Student: The target is recombination endonuclease VII: MSAERRCKDCPTDRPQRPAPHPGPRCHTHHRAKRRADATRAHARRVETVYGITGDDYDRLYAAQGGVCAICQRATGKARRLAVDHNHDTGDVRGLLCGPCNHILIGRWPRDALARAVTYLDHPPAAQTLNQPRTDPT

The starting design is a 69-residue minibinder: MTFEEFKEMAEELMADEEPTDEAYEELKDELEKLIDELQAAGNRILAMDAFDIFERVEEITDDRMERLQ

Computed backbone of the complex, before any changes:
């Protein structure tokens, strides 16, 4: 049997966990390093790709109340809010959580989103089926 | 690779219920090359688009890789 490598990030005052594959870390520390690398890469790419400094990002985050500009719930603590851009002009618009950025506004054109608001205010069933209107929640 | 090829690779990885670290790292390396190439060619918006796609991949695959412990 071949000896397995030991995780380089486990505490050295105890037996270190194996680091069999991939690379020099156990599963736990490999995932922690991946997340840390992703966080650093996000900040670097935000600056190099969007021209948004860390200070610019922080000001925008504060201006949005520390949450996604659309859902107003996602704080970006677990995963930093994405910098949203206009895909035609490249203009930065704000900071959004993944679902708001990629699913909500990433899949639907502005006119469809406007129709969704109208739909909620004036559902066809209320007029077509002569139904008593219930309070939307 | 081209932007379209990167997008296809990203879409395949997002559809994979059991993504590997190797596939994720390969896509990450290709993103870095693609961003450099697009910026050097003045294709600023496509560089932003590529980064945006990769962030979606990271979110989806990170959750899936957590489940594979």
């Amino acid at each position: 049997m071949s000896a397995e490598r030991r995780c380089k990030d486990c505490p050295t005052d105890r037996p270190q966990r194996p680091a069999p594959h991939p690379g020099p870390r156990c599963h736990t520390h490999h995932r922690a390093k991946r997340r840390a690398d992703a966080t650093r890469a996000h900040a670097r790419r935000v600056e190099t790709v969007y021209g948004i400094t860390g200070d610019d990002y922080d000001r925008l985050y504060a201006a949005q109340g520390g949450v996604c500009a659309i859902c107003q719930r996602a704080t970006g603590k677990a995963r930093r809010l994405a910098v949203d851009h206009n895909h035609d002009t490249g203009d930065v618009r704000g900071l959004l959580c993944g679902p708001c950025n990629h699913i909500l506004i990433g899949r639907w054109p502005r006119d469809a989103l406007a129709r969704a608001v109208t739909y909620l205010d004036h559902p066809p069933a209320a007029q077509t089926l002569n139904q008593p209107r219930t309070d939307p929640t | 690779m081209t932007f379209e090829e990167f997008k296809e690779m990203a879409e395949e990885l997002m559809a994979d219920e059991e993504p590997t670290d190797e596939a994720y790292e390969e896509l990450k390396d290709e993103l870095e090359k693609l961003i450099d190439e697009l910026q050097a060619a003045g294709n600023r918006i496509l560089a932003m688009d590529a980064f945006d796609i990769f962030e979606r991949v990271e979110e989806i695959t990170d959750d899936r890789m957590e489940r594979l412990q």

Where do they meet?

Tutor: Binder helices 2 and 3 face an arginine-rich helical stretch of the target, a hydrophobic patch around Val49 and Tyr50, and polar groups including His85, His87 and Asn101. All structures and binding effects here come from prediction, not laboratory measurement.

Student: Each candidate is compared with the template, the best design so far. What do E58G and D62Q do to the start?

Tutor: They are expected to hurt. On binder helix 3, Asp62 forms a salt bridge with target Arg79, while Glu58 only grazes the target. The candidate has no reliable placement. Lost negative charge or a helix loosened by glycine could be responsible.

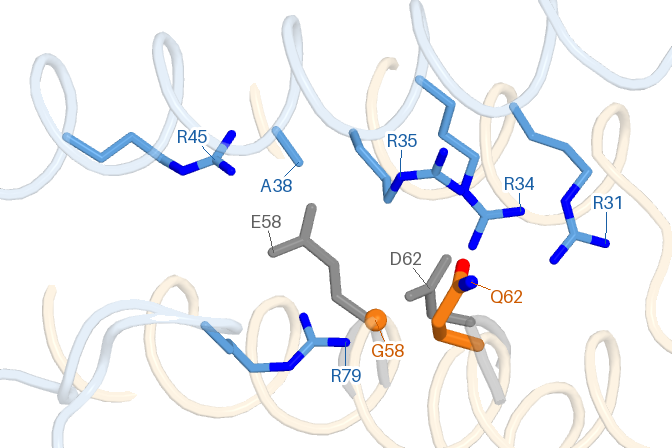
E58G and D62Q overlaid on the template's pose near target Arg34 and Arg79, with old side chains gray, new ones orange and target residues blue. Only one of the repeated predictions is pictured each time, with dashes for its possible hydrogen bonds; only those that persist from model to model count as bonds in the text.

Student: What about Q39L with D62F?

Tutor: The calculation favors this pair, which becomes the template. Binder Phe62 trades the salt bridge for packing against target Arg34, Arg35 and Ala38. On helix 2, Leu39 gives up glutamine's hydrogen bond to the backbone of target Thr48. An aromatic ring can lie along arginine side chains, though neither mutation can be credited alone.

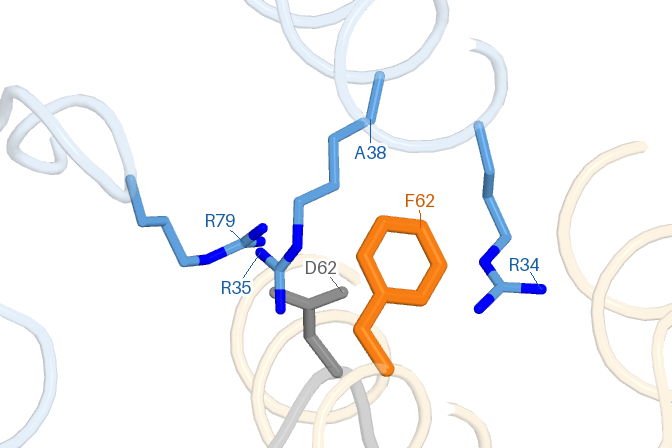
D62F beside target Arg34, Arg35, Ala38 and Arg79.

Student: And K28S, E32D and M65L?

Tutor: Together they are expected to help, and all carry forward. Binder Ser28 hydrogen-bonds to target Arg45, which lysine hardly reached. Asp32 forms salt bridges with target Arg44 and Arg45, where glutamate paired only with Arg45. Leu65 replaces methionine's packing on target Arg34 with a backbone hydrogen bond. Removing a positive charge near arginines may contribute.

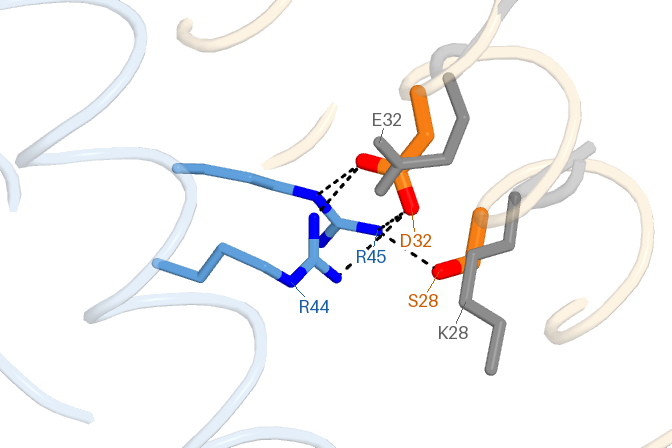
E32D and K28S with target Arg44 and Arg45.

Student: The binder has its own Arg44. How does R44M fare?

Tutor: It is a far poorer predicted binder. That arginine, on helix 3, hydrogen-bonds to the backbone of target Thr48 and Val49. Methionine's side chain cannot donate such bonds, which may explain why no dependable pose emerges.

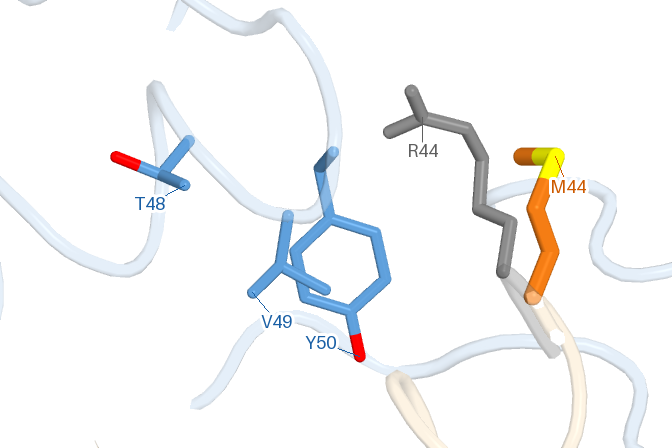
R44M superimposed on the template's pose beside target Thr48, Val49 and Tyr50.

Student: And R44I?

Tutor: It is strongly disfavored too, with its placement uncertain. Isoleucine also lacks side-chain donors, suggesting that hydrophobic bulk cannot replace those bonds.

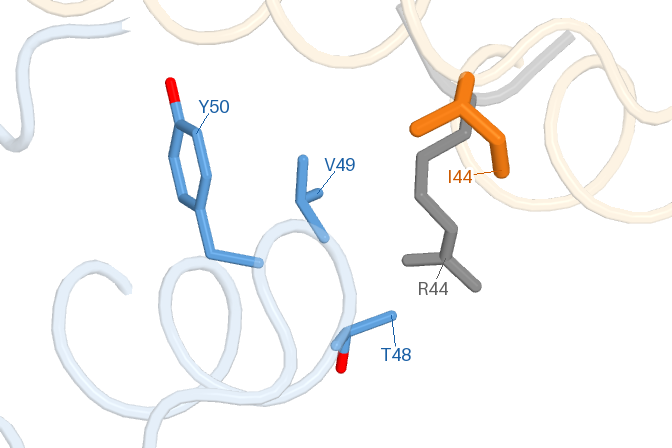
R44I laid onto the template's pose near target Thr48, Val49 and Tyr50.

Student: What if R44M comes with M48Y?

Tutor: By the model, this candidate is much less likely to bind. Binder Met48 normally nestles against target Val49, Tyr50, His85 and Gly90. No convincing pose remains, but R44M does that alone, so tyrosine's effect is unknown.

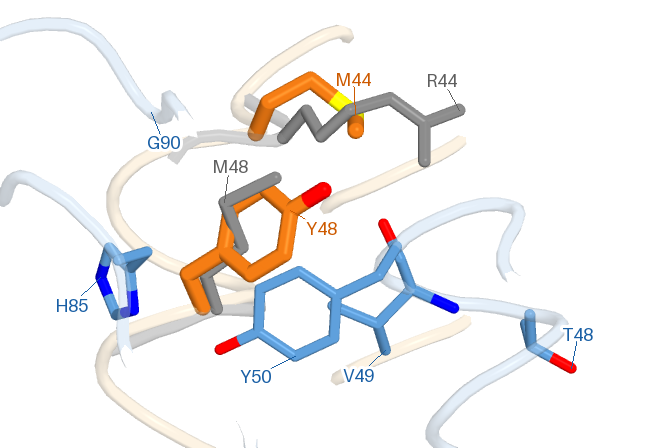
M48Y and R44M overlaid on the template's pose around target Val49, Tyr50 and His85.

Student: How about D32F with F62V?

Tutor: They are expected to hurt greatly, leaving no trustworthy arrangement. The binder loses the acid that pairs with target Arg44 and Arg45, and the ring that, in this template, rests on target Arg79. Either loss could matter.

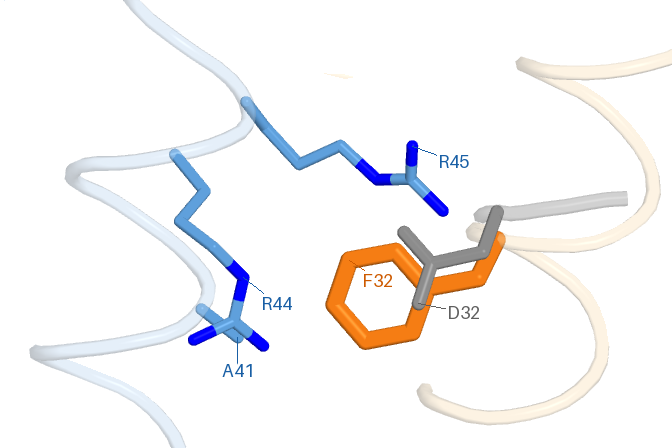
D32F near target Ala41, Arg44 and Arg45.

Student: What does D52H do?

Tutor: Predicted binding is about the same, so the template stays. Binder His52 keeps aspartate's hydrogen bond to target Asn101 and adds bonding and packing with His102. Salt bridges to target Arg79 and Arg31 disappear elsewhere, perhaps offsetting the gains.

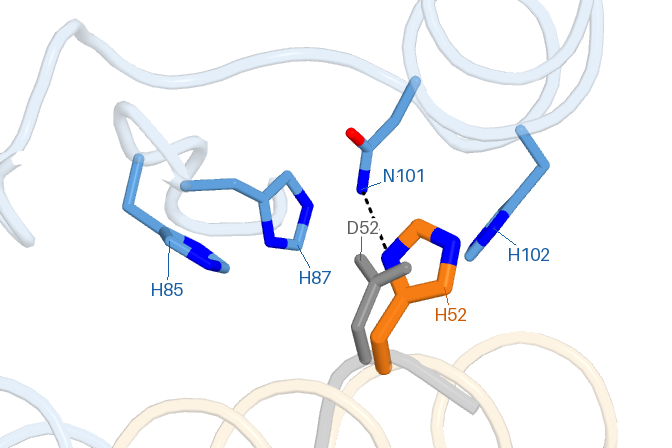
D52H among target His85, His87, Asn101 and His102.

Student: And D32A, A47S and E59Q together?

Tutor: This is expected to be a much weaker binder. Ala32 loses the bridges to target Arg44 and Arg45. Gln59 exchanges a salt bridge with target Arg79, and packing on Gly98 and Pro99, for a backbone hydrogen bond to Arg79. Binder position 47 only brushes target Val49 either way. Removing acids from an arginine-rich interface is the likely cost.

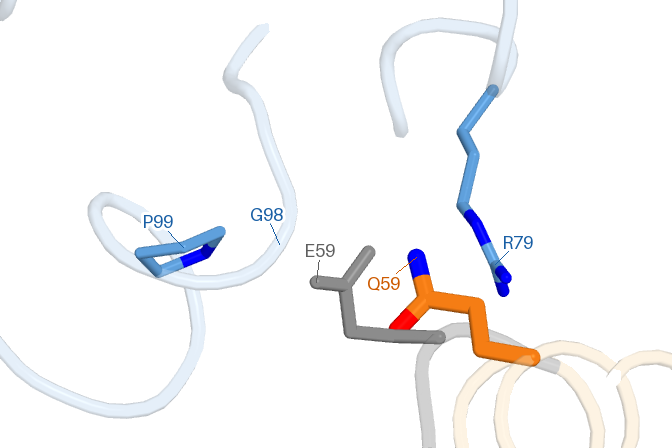
E59Q with target Arg79, Gly98 and Pro99.

Student: What happens with Y24N and L31N?

Tutor: The calculation strongly disfavors them and cannot place the binder reliably. On helix 2, Tyr24 scarcely meets target Ala38, while Leu31 packs against target Arg45. Asparagine is polar and a poor helix former, so both packing and folding may suffer.

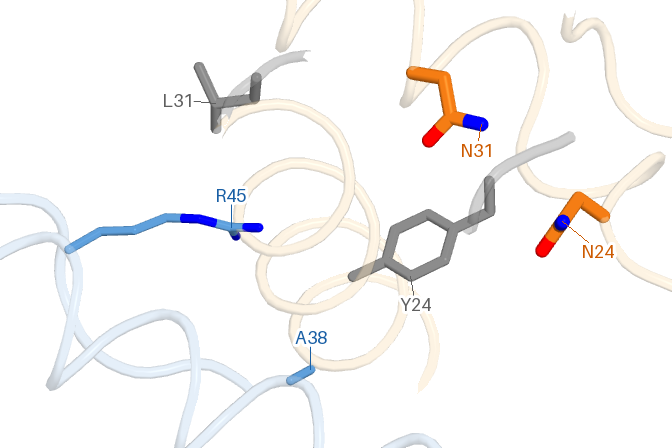
L31N and Y24N set onto the template's pose near target Ala38 and Arg45.

Student: And M48S?

Tutor: It is a poorer predicted binder. Ser48 hydrogen-bonds to target Tyr50 and His85 but loses methionine's packing on Val49, His85 and Gly90. Nearby, binder Ile45 and Asp49 lose contacts too. Filling this patch seems to matter more than adding polar bonds.

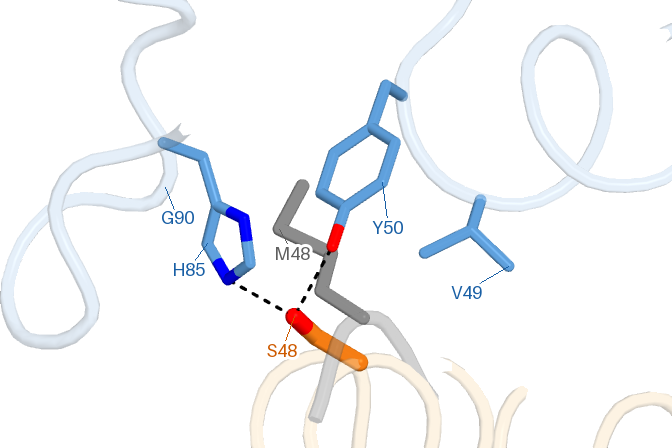
M48S against target Val49, Tyr50, His85 and Gly90.

Student: What about D32I alone?

Tutor: It is expected to hurt badly. Isoleucine cannot form aspartate's salt bridges with target Arg44 and Arg45, and no credible pose results. This isolates binder position 32 and suggests it needs an acid, consistent with the candidates containing D32F and D32A.

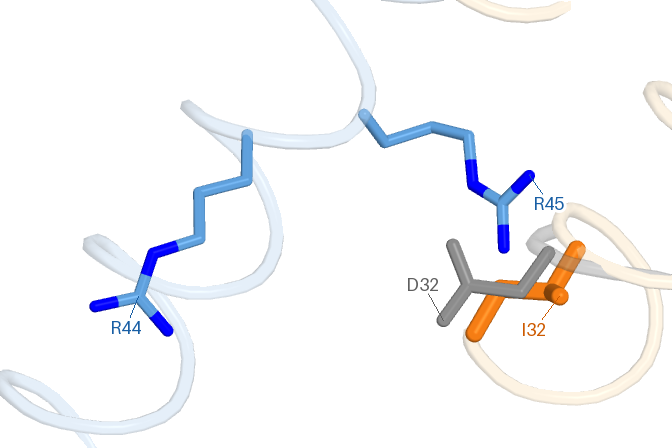
D32I beside target Arg44 and Arg45.

Student: How does F62M compare?

Tutor: The calculation is roughly indifferent, and Phe62 stays. Methionine lies against target Arg34 instead of Arg79, so another sizeable nonpolar side chain can apparently serve.

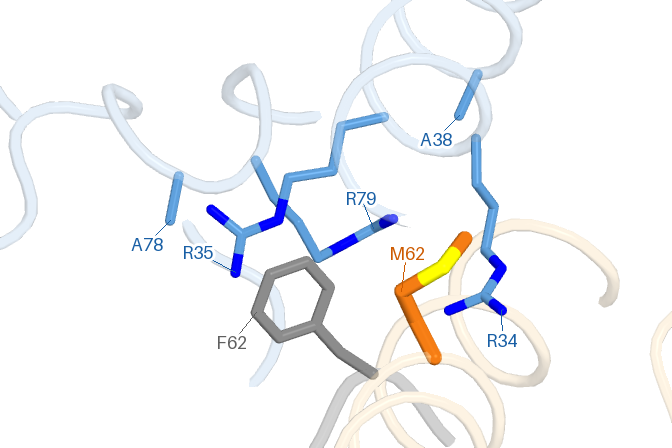
F62M near target Arg34, Arg35, Ala38 and Arg79.

Student: And R44P with E66Y?

Tutor: The model makes this candidate less likely to bind. Binder Pro44 loses the bonds to the target backbone. Tyr66 packs against target Arg31 and Arg34, with a backbone hydrogen bond to Arg31, but forfeits glutamate's salt bridges to both and to Arg35. The contacts don't explain why the penalty is milder than for R44M.

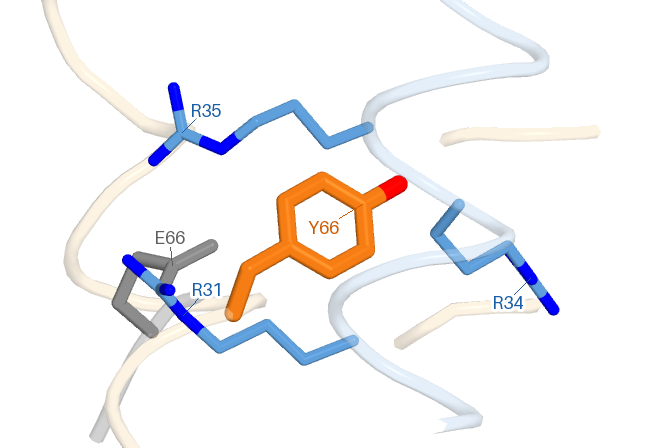
E66Y with target Arg31, Arg34 and Arg35.

Student: What do D21E and E55Q do?

Tutor: They are expected to make little difference and are not kept. Binder Glu21 retains the hydrogen bond to target His30 and the salt bridge with Arg34. Gln55, like glutamate, bonds to target His42 and touches Ala82, so its charge appears dispensable.

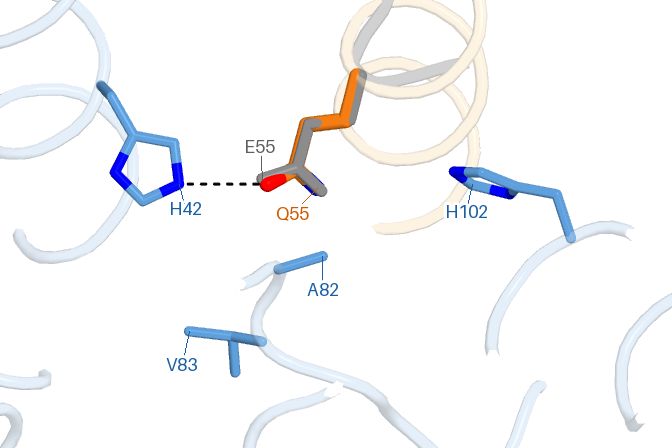
E55Q near target His42, Ala82, Val83 and His102.

Student: And E55D?

Tutor: It is about as likely to bind, by the model, so the template stands. The shorter Asp55 only skims target His42 and Ala82, suggesting that glutamate's contacts there contribute little.

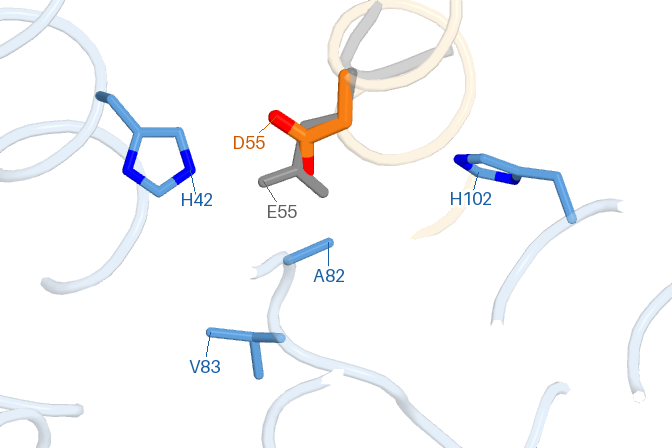
E55D beside target His42, Ala82, Val83 and His102.

Student: How does L31Y fare?

Tutor: It is expected to be a far weaker binder, with no settled pose. Binder Leu31 lies against target Arg45, where tyrosine may be too bulky. Alongside the candidate containing L31N, this hints that both size and nonpolar character matter.

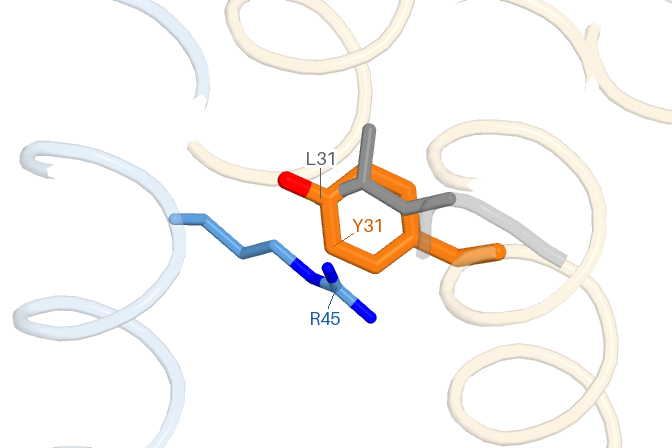
L31Y next to target Arg45.

Student: What about D21E, D49P and F62L?

Tutor: The calculation heavily disfavors them and yields no reliable complex. Binder Asp49 normally hydrogen-bonds to target His85 and His87. Proline removes that ability and may kink helix 3. It is the main suspect, since D21E is tolerated in another candidate and position 62 accepts methionine, but it is not isolated.

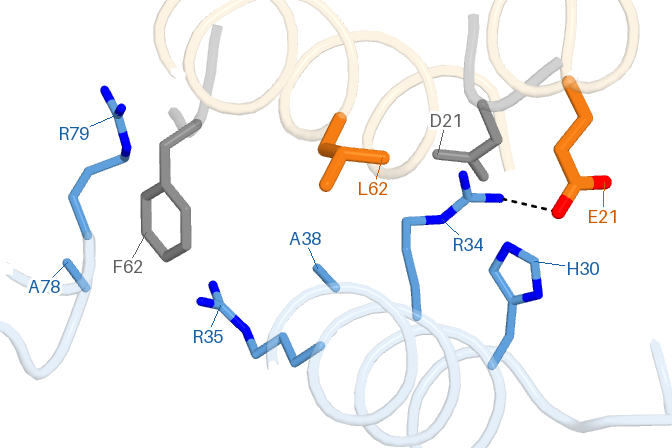
D21E and F62L with target His30, Arg34, Ala38 and Arg79.

Student: And V57A?

Tutor: It is a better predicted binder and becomes the template. Neither side chain at this helix 3 position steadily touches the target. Elsewhere, binder Phe62 shifts from target Arg79 to Arg34 and Ala38, and Leu65 packs against Arg34 instead of hydrogen-bonding. Alanine may stabilize the helix, though the contacts leave the cause open.

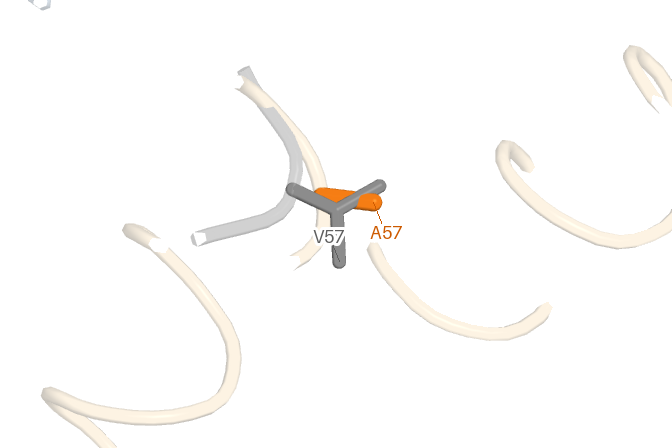
V57A, with no target residue close enough to draw.

Student: Which design comes out best overall?

Tutor: The one carrying K28S, E32D, Q39L, V57A, D62F and M65L, expected to be a far stronger binder than the start: MTFEEFKEMAEELMADEEPTDEAYEELSDELDKLIDELLAAGNRILAMDAFDIFERAEEITFDRLERLQ

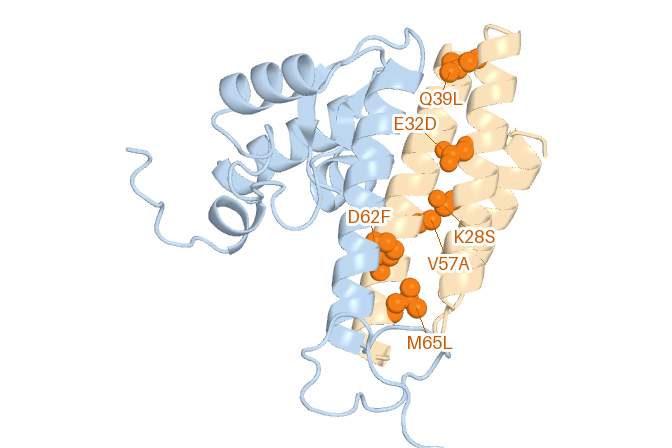
The final complex, with the target pale blue, the binder pale orange and side chains that differ from the start as orange spheres.

Student: So what does this target want from a binder?

Tutor: The predictions favor an acid at binder position 32 facing target Arg44 and Arg45, leucine at 31, and arginine at 44 to reach the target backbone at Val49. They favor methionine's nonpolar bulk at 48, which joins binder Phe51 in covering target Val49 and Tyr50, and phenylalanine or methionine at 62. Alanine is preferred to valine at 57, while 52 and 55 tolerate the polar replacements tried.

Support for the binder's Ser28, Asp49, Glu59 and Glu66 is less certain, because it comes from combined mutations. The predictions argue against stripping acids that pair with target arginines, making 32 or 44 hydrophobic, shrinking 48, putting tyrosine at 31 and, more tentatively, placing glycine or proline in helix 3.